# Side-chain swaps in a nanobody against signal peptidase I

The target was signal peptidase I from Pseudomonas.

Target sequence, possibly a single domain: MNKHARFMIRALPLTALMVAASLYVTTRYGVGIDPQKNTCLDWRVFIIDKHNTSVERDGIYAFKSTQMEPYFRNGTVIIKYVRGVTGDRVTVNTDQISINGAVRGQGLLLADKLGMPTTRYVRDEIVPLDKFWFMGTSSDSFDSRYWGYVGQSEVIGKAYPIW

Starting nanobody, numbered sequentially along the chain: QVQLQESGGGLVQPGGSLRLSCAASGFTFSDYNTGWFRQAPGKEREFVAASSRGGVSTNYADSVKGRFTISTDNAKNTVYLQMNSLNSGDTAVYYCAADDHSDPIRPVPSFYDYWGQGTQVTVSS

A model of the two together, with the target as the first chain:
């Protein structure tokens, strides 16, 4: 074989490998960005592993909103901590939100903006099967304390902070 | 203190275009979520368009999608609403709004902390 044919034969596998790797990366991973200075999480940029939907307590996950209009359009990607998983005890009172007795958030500051008394959101219950309780870290986080559980089918994947 | 001032309203024929401006003082729009709302006489204030801080995401009411565009000029500390293909249903007072909440809650007026005085847009044949 001449040197041009030898080069072509060696280049085809490398090109195919790079195409396959690119397809794998673009289908498996996504990027989530929070450009806000007062973030709901400690980070602004996330890599989302769409193949990791096995939700664990205290992990960061992305989900697609459903039936949260007018607050979020359907299909809006939201990234928050999961603080409650199936079987956990969730307690919400006017002062704090607890998971299995551990305080994870404080206050119902958005109740007035939602036009509801704080008693509307008070609950003490067990997280249902394949449901998850999502929370941000800020005191004004709009999270499960107001809109309840997210189901497994809505979960996009685990989010990994990079910035 | 934070102030928002709308301008650019007026009378326009159907199918025409207007560009509304909202100038801010007392804060920087790049640090705030922004939105536009409108209120026709005898009707409730309705959502028109919103932008997250930094312009990363935008949201539009179905009635204006494809016709209206929200944008920001950080150098002028001004938010714009470009309105194309106007019809009589777009006649209203248009309000600029802003908030610094950690979540981008867009189509609900009660979540916006700062409001302008409004500018009238009238579409008539």
């Amino acid at each position: 074989m001449n040197k041009h044919a030898r080069f072509m034969i060696r280049a085809l596998p490398l090109t195919a490998l790079m195409v396959a790797a690119s397809l794998y990366v673009t289908t498996r991973y996504g990027v989530g960005i929070d450009p806000q200075k007062n973030t709901c999480l400690d980070w602004r940029v996330f890599i989302i592993d769409k193949h990791n939907t096995s939700v664990e307590r205290d992990g960061i996950y992305a989900f697609k909103s459903t039936q949260m209009e007018p607050y979020f359009r359907n299909g809006t990607v939201i990234i928050k901590y999961v603080r409650g998983v199936t079987g956990d005890r969730v307690t919400v009172n006017t002062d704090q939100i607890s998971i299995n007795g551990a305080v994870r958030g404080q206050g119902l500051l958005l109740a007035d903006k939602l036009g509801m008394p704080t008693t509307r959101y008070v609950r003490d219950e067990i997280v249902p099967l394949d449901k998850f309780w999502f929370m941000g870290t800020s005191s004004d986080s709009f999270d499960s304390r107001y809109w309840g559980y997210v189901g497994q089918s809505e979960v996009i994947g685990k989010a990994y902070p990079i910035w | 203190q934070v102030q928002l001032q709308e301008s650019g309203g007026g009378l326009v024929q159907p199918g025409g275009s207007l560009r509304l401006s909202c100038a801010a003082s007392g804060f920087t729009f790049s640090d705030y979520n922004t939105g536009w709302f409108r209120q026709a006489p005898g009707k409730e204030r309705e959502f028109v368009a919103a932008s997250s801080r930094g312009g990363v995401s935008t949201n539009y009411a179905d009635s204006v999608k494809g016709r209206f565009t929200i944008s920001t000029d950080n150098a002028k500390n001004t938010v714009y609403l470009q309105m194309n293909s106007l019809n009589s249903g777009d006649t209203a007072v248009y309000y600029c709004a802003a908030d610094d909440h950690s979540d981008p809650i867009r189509p609900v007026p009660s979540f916006y902390d700062y409001w302008g005085q409004g500018t009238q847009v009238t579409v008539s044949s």

All structures and binding outcomes here were computed from models of the complex, not measured.

1. Pro104Gly, in the binder's CDR3 loop, was predicted to be damaging relative to the starting design, which remained the baseline. The proline had only grazed target Gln36 and Phe72, yet with glycine the binder could not be placed reliably. Proline restricts the backbone while glycine frees it, so the swap may have cost the loop its shape.

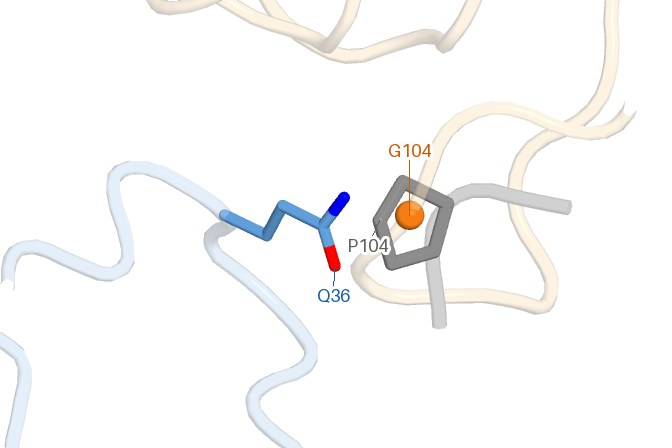
Pro104Gly laid onto the earlier design's pose near target Gln36, with the old side chain in gray, the new one in orange and the target in blue. Dashes in these pictures mark polar contacts in a single prediction; the discussion ignores those that don't recur across predictions.

2. Arg106Phe and Pro107Leu, made together in CDR3, were favored by the calculation and became part of the baseline. Arg106 had only brushed target Tyr71, whereas Phe106 lay against target Phe72 and Phe142. Pro107 had rested on target Pro70 and Tyr71; Leu107 contacted Tyr71, Phe72 and Arg73 and formed a backbone-to-backbone hydrogen bond with Tyr71. A phenyl ring suits an aromatic patch, and leucine has the backbone NH that proline lacks. Either swap could have helped, and the pair came out ahead even though binder Ser102 lost its hydrogen bonds to target Asp140.

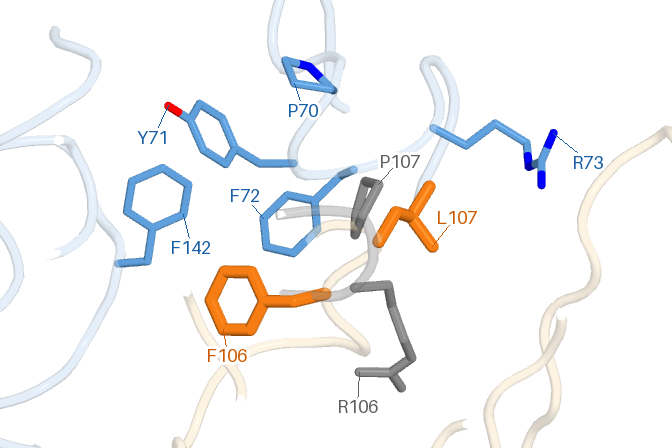
Arg106Phe and Pro107Leu with target Pro70, Tyr71, Phe72, Arg73 and Phe142.

3. Ser57Tyr, in CDR2, was predicted to be advantageous and was carried forward. Serine had made no lasting contact, but tyrosine reached target Ile33 and Pro35 and hydrogen-bonded to the Ile33 backbone. Its ring and hydroxyl probably suited a site where nonpolar side chains sit beside an available backbone group. Binder Ser102 also regained its hydrogen bonds to target Asp140.

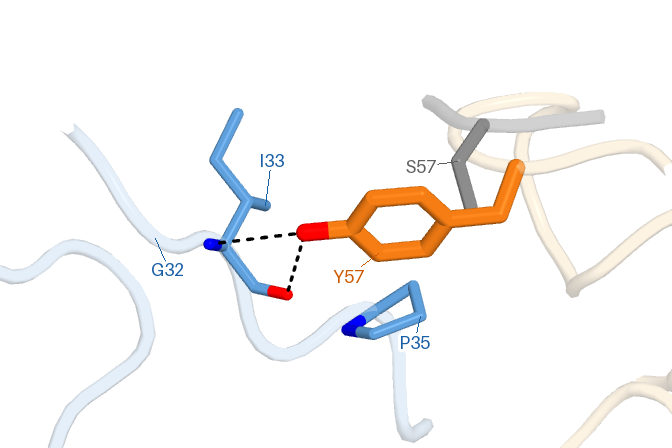
Ser57Tyr with target Gly32, Ile33 and Pro35.

4. Ser52Phe in CDR2 and Val108Phe in CDR3 were strongly disfavored as a pair, and neither was kept. Ser52 had sat against target Pro35, and Val108 against target Pro70 and Tyr71. The variant had no dependable binding orientation. One or both rings may have been too bulky for these sites, but their effects could not be separated.

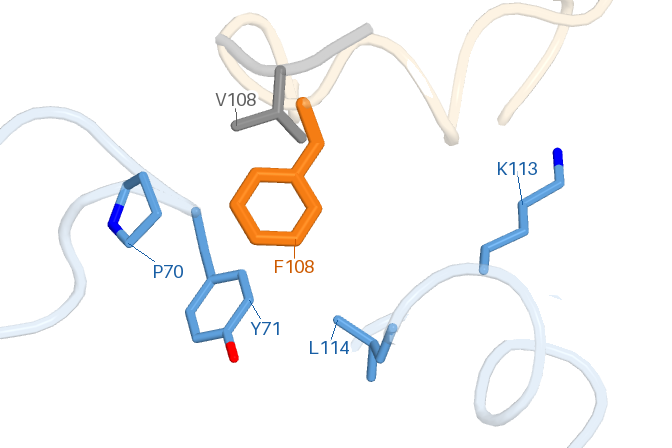
Val108Phe with target Pro70, Tyr71, Lys113 and Leu114.

5. Asp31Glu in CDR1 and Asn59Gln in CDR2 were predicted to be tolerated, with no clear gain, so the baseline stood. Binder position 31 traded its contact with target Lys37 for a faint one with Asp42. Gln59 lay against target Arg73 and hydrogen-bonded to it as asparagine had, suggesting that either amide could serve there.

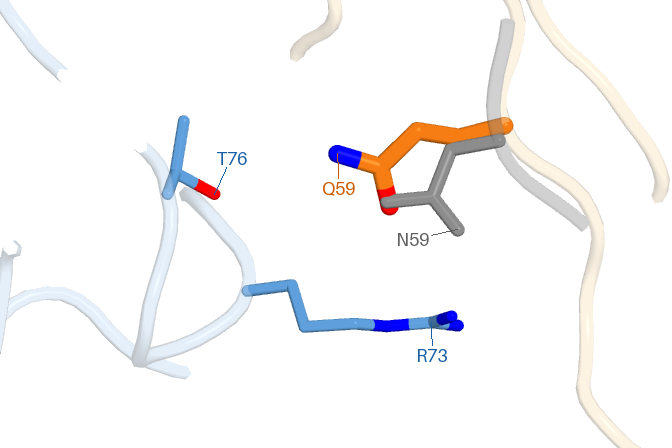
Asn59Gln with target Arg73 and Thr76.

6. The calculation disfavored Asp103Asn, in CDR3, and it was dropped. Aspartate had formed a salt bridge with target Lys80, hydrogen-bonded to the Phe142 backbone and touched Phe72 and Phe142. Asparagine, similar in size but neutral, hydrogen-bonded to the backbones of target Asp140 and Phe142 but gave up the salt bridge. The missing charge pair was the likeliest cost.

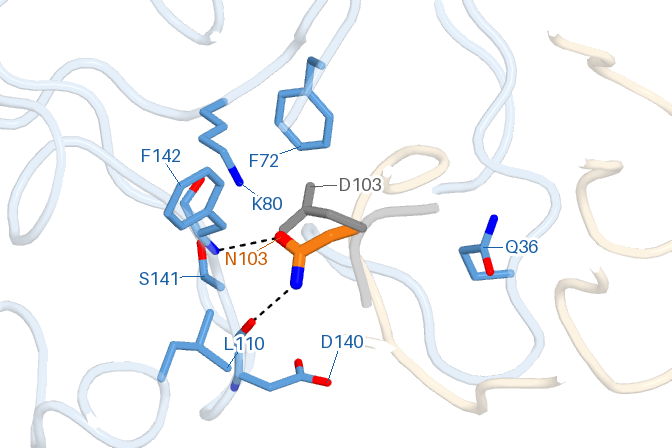
Asp103Asn with target Phe72, Lys80, Asp140, Ser141 and Phe142.

7. Phe106Arg, restoring the original CDR3 residue, was predicted to be highly damaging, so phenylalanine stayed. Arginine found no stable partner in place of target Phe72 and Phe142, and neighboring binder Leu107 lost its hold on target Tyr71, including the backbone hydrogen bond. This reversal showed that Phe106 mattered in its own right, perhaps both by covering the aromatic patch and by positioning its neighbor.

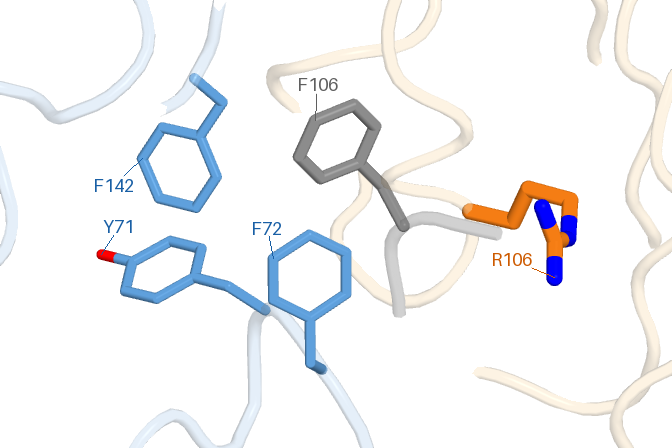
Phe106Arg with target Tyr71, Phe72 and Phe142.

8. Asp103Glu was strongly disfavored and was not adopted. Glutamate kept the salt bridge with target Lys80 and the hydrogen bond to the Phe142 backbone, though it no longer touched Phe72, and binder Leu107 lost contact with target Arg73. These modest changes hardly explained so large a drop. The extra methylene may have strained the loop as it placed the charge.

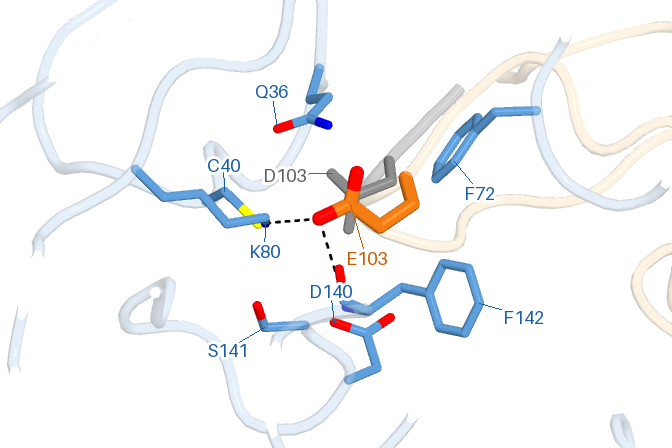
Asp103Glu with target Gln36, Phe72, Lys80 and Phe142.

9. Asp103Leu was predicted to be severely damaging, leaving the baseline unchanged. Leucine branches like aspartate, but its side chain can neither pair with target Lys80 nor hydrogen-bond to the Phe142 backbone. No trustworthy arrangement of the complex emerged. Despite the aromatic rings nearby, this site appeared to need a polar group.

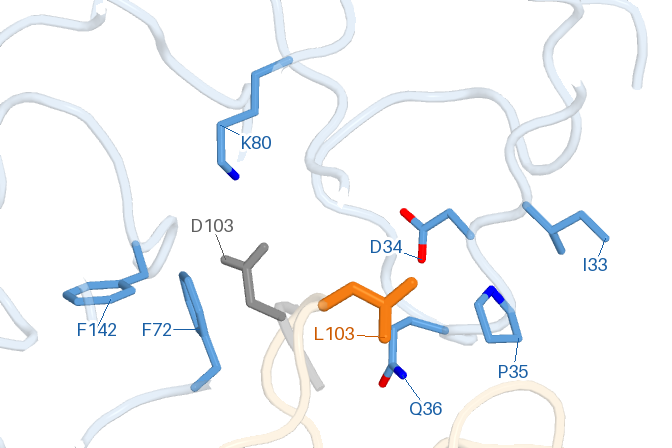
Asp103Leu with target Pro35, Gln36, Phe72, Lys80 and Phe142.

10. Phe106Ile was disfavored by the calculation and set aside. Isoleucine still met target Phe72 but no longer reached Phe142. The penalty was milder than with arginine, consistent with a smaller nonpolar side chain doing part of the job of a ring that spanned both target residues.

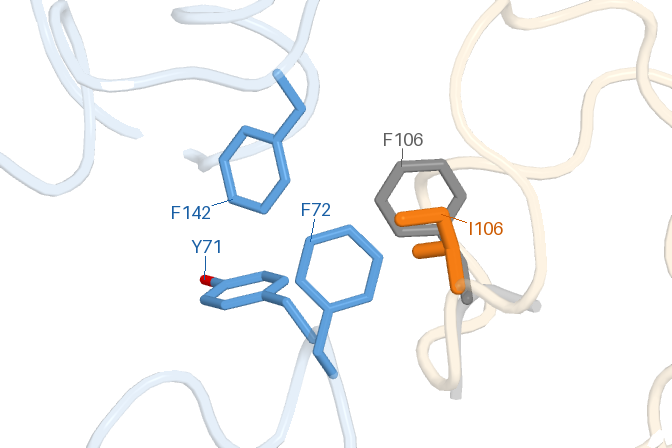
Phe106Ile with target Tyr71, Phe72 and Phe142.

11. Combining Asp103Glu with Phe111Tyr, also in CDR3, was predicted to be very damaging, and both were discarded. Glu103 again held the salt bridge to target Lys80. Phe111 had nestled among target Tyr71, Leu110, Lys113 and Leu114, whereas tyrosine only skimmed Leu110 and Lys113. Because Asp103Glu alone carried a large penalty, the tyrosine's share was unclear.

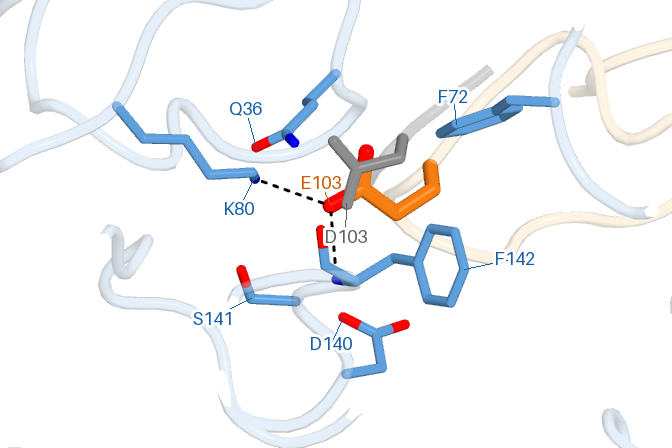
Asp103Glu with target Phe72, Lys80, Ser141 and Phe142.

12. The calculation strongly disfavored Leu107Phe, so leucine was retained. The ring still contacted target Pro70, Phe72 and Arg73, but it lost Tyr71 and the backbone hydrogen bond to it. Binder Phe106 also came away from target Phe72. The larger side chain probably displaced this stretch of CDR3, outweighing any benefit from extra nonpolar surface.

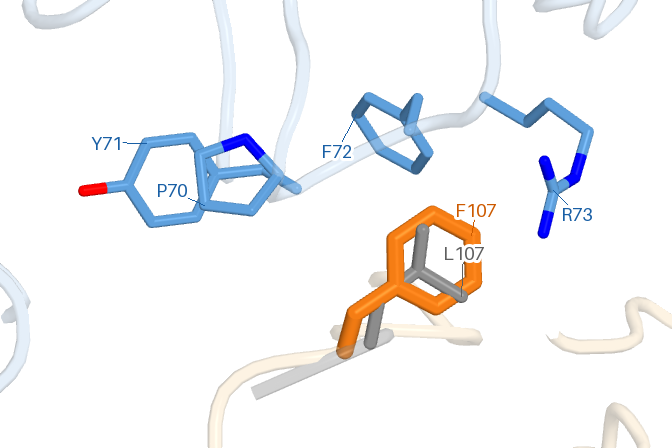
Leu107Phe with target Pro70, Tyr71, Phe72 and Arg73.

13. Phe111Met was predicted to be damaging and was not kept. Methionine stayed against target Leu110 and Lys113 but lost Tyr71 and Leu114. A slim, flexible chain seemed to fill this site less well than a broad ring, even with a new hydrogen bond from binder His101 to target Lys113.

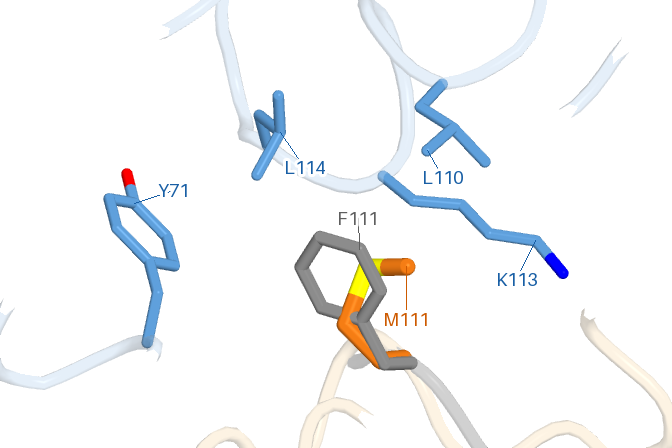
Phe111Met with target Tyr71, Leu110, Lys113 and Leu114.

14. A variant carrying Asp103Glu and Phe111Leu was heavily disfavored, and the baseline held. Glu103 preserved its polar links to target Lys80 and Phe142, while Leu111 touched target Tyr71, Lys113 and Leu114 but missed Leu110. The glutamate could have accounted for the drop by itself, so this said little about leucine.

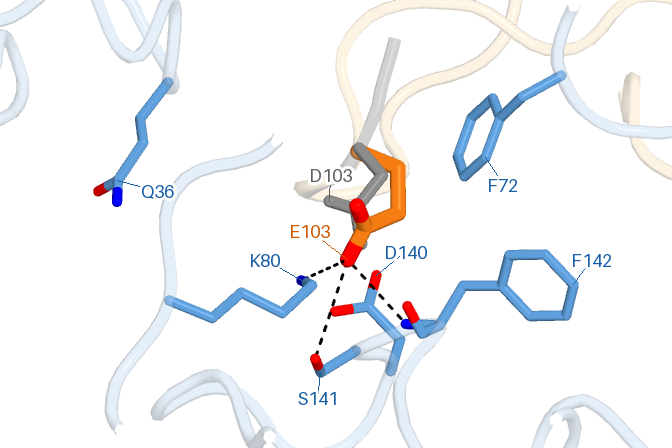
Asp103Glu with target Gln36, Lys80, Asp140 and Phe142.

15. Ile105Leu, in CDR3, was predicted to be advantageous and joined the baseline. Isoleucine had made only glancing contact with target Tyr71 and Phe72, and leucine merely brushed Phe72. Meanwhile, binder Val108 lost contact with target Pro70, and binder Phe111 with target Tyr71. The contacts did not explain the improvement.

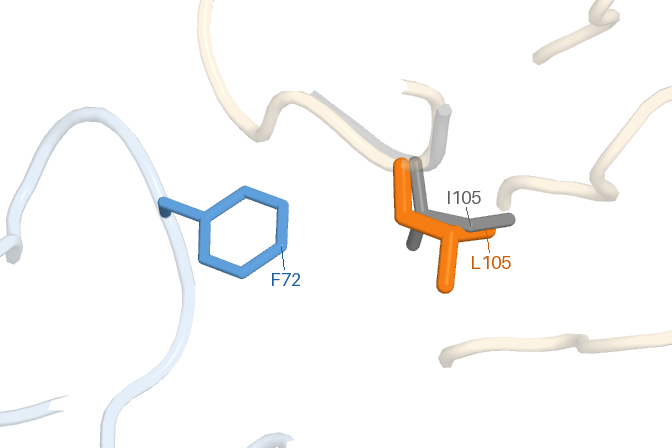
Ile105Leu with target Phe72.

16. Ser102Gly, in CDR3, was disfavored against the new baseline, so serine stayed. It had rested against target Gln36 and hydrogen-bonded to Ser138 and Asp140, with its backbone also bonding to Asp140. Glycine kept only a light touch on Gln36. Losing the hydroxyl, perhaps along with a looser backbone, probably undid this polar anchor.

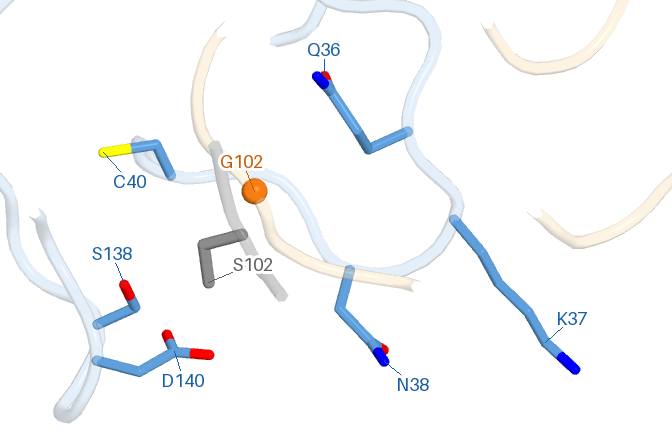
Ser102Gly with target Gln36, Ser138 and Asp140.

17. Phe29Ile, in CDR1, was predicted to be roughly neutral and was not carried forward. Neither side chain engaged the target consistently, which plausibly explained why the swap made so little difference.

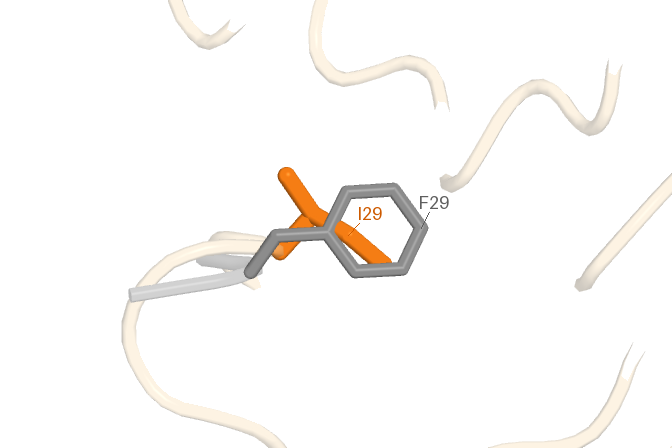
Phe29Ile, with no target residue close enough to be drawn.

The best design overall combined Ser57Tyr, Ile105Leu, Arg106Phe and Pro107Leu. It was predicted to be far better than the starting nanobody, and its interface was modeled with confidence.

Final sequence: QVQLQESGGGLVQPGGSLRLSCAASGFTFSDYNTGWFRQAPGKEREFVAASSRGGVYTNYADSVKGRFTISTDNAKNTVYLQMNSLNSGDTAVYYCAADDHSDPLFLVPSFYDYWGQGTQVTVSS

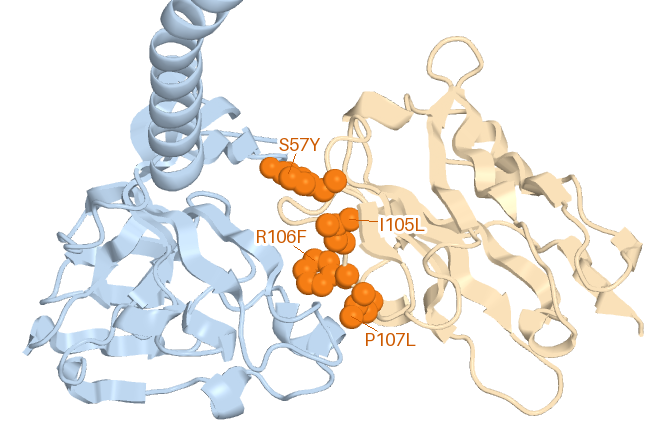
The whole final complex, with the target in pale blue, the binder in pale orange and the side chains that differ from the start as orange spheres.

Against this target, the predictions favored a CDR3 with short polar anchors beside well-fitted nonpolar side chains. The anchors were binder Ser102, bonded to target Ser138 and Asp140, and binder Asp103, paired with target Lys80. Both length and charge seemed to count at 103, where the longer glutamate fared worse than neutral asparagine. The preferred nonpolar binder residues were Phe106 across target Phe72 and Phe142, Leu107 along target Pro70 to Arg73, and Phe111 against the helical target residues Leu110, Lys113 and Leu114. Leucine was also preferred at binder position 105, for unclear reasons. In CDR2, the calculation favored a tyrosine at 57 that reached target Ile33 and Pro35.

The predictions argued against glycine at binder positions 102 and 104, every tested replacement for Asp103, arginine or isoleucine at 106, and methionine at 111. They also disfavored phenylalanine at 107, or at 52 and 108 together. Added rings were favored where the old side chain had scarcely reached the target, and disfavored in variants where it already sat in close contact.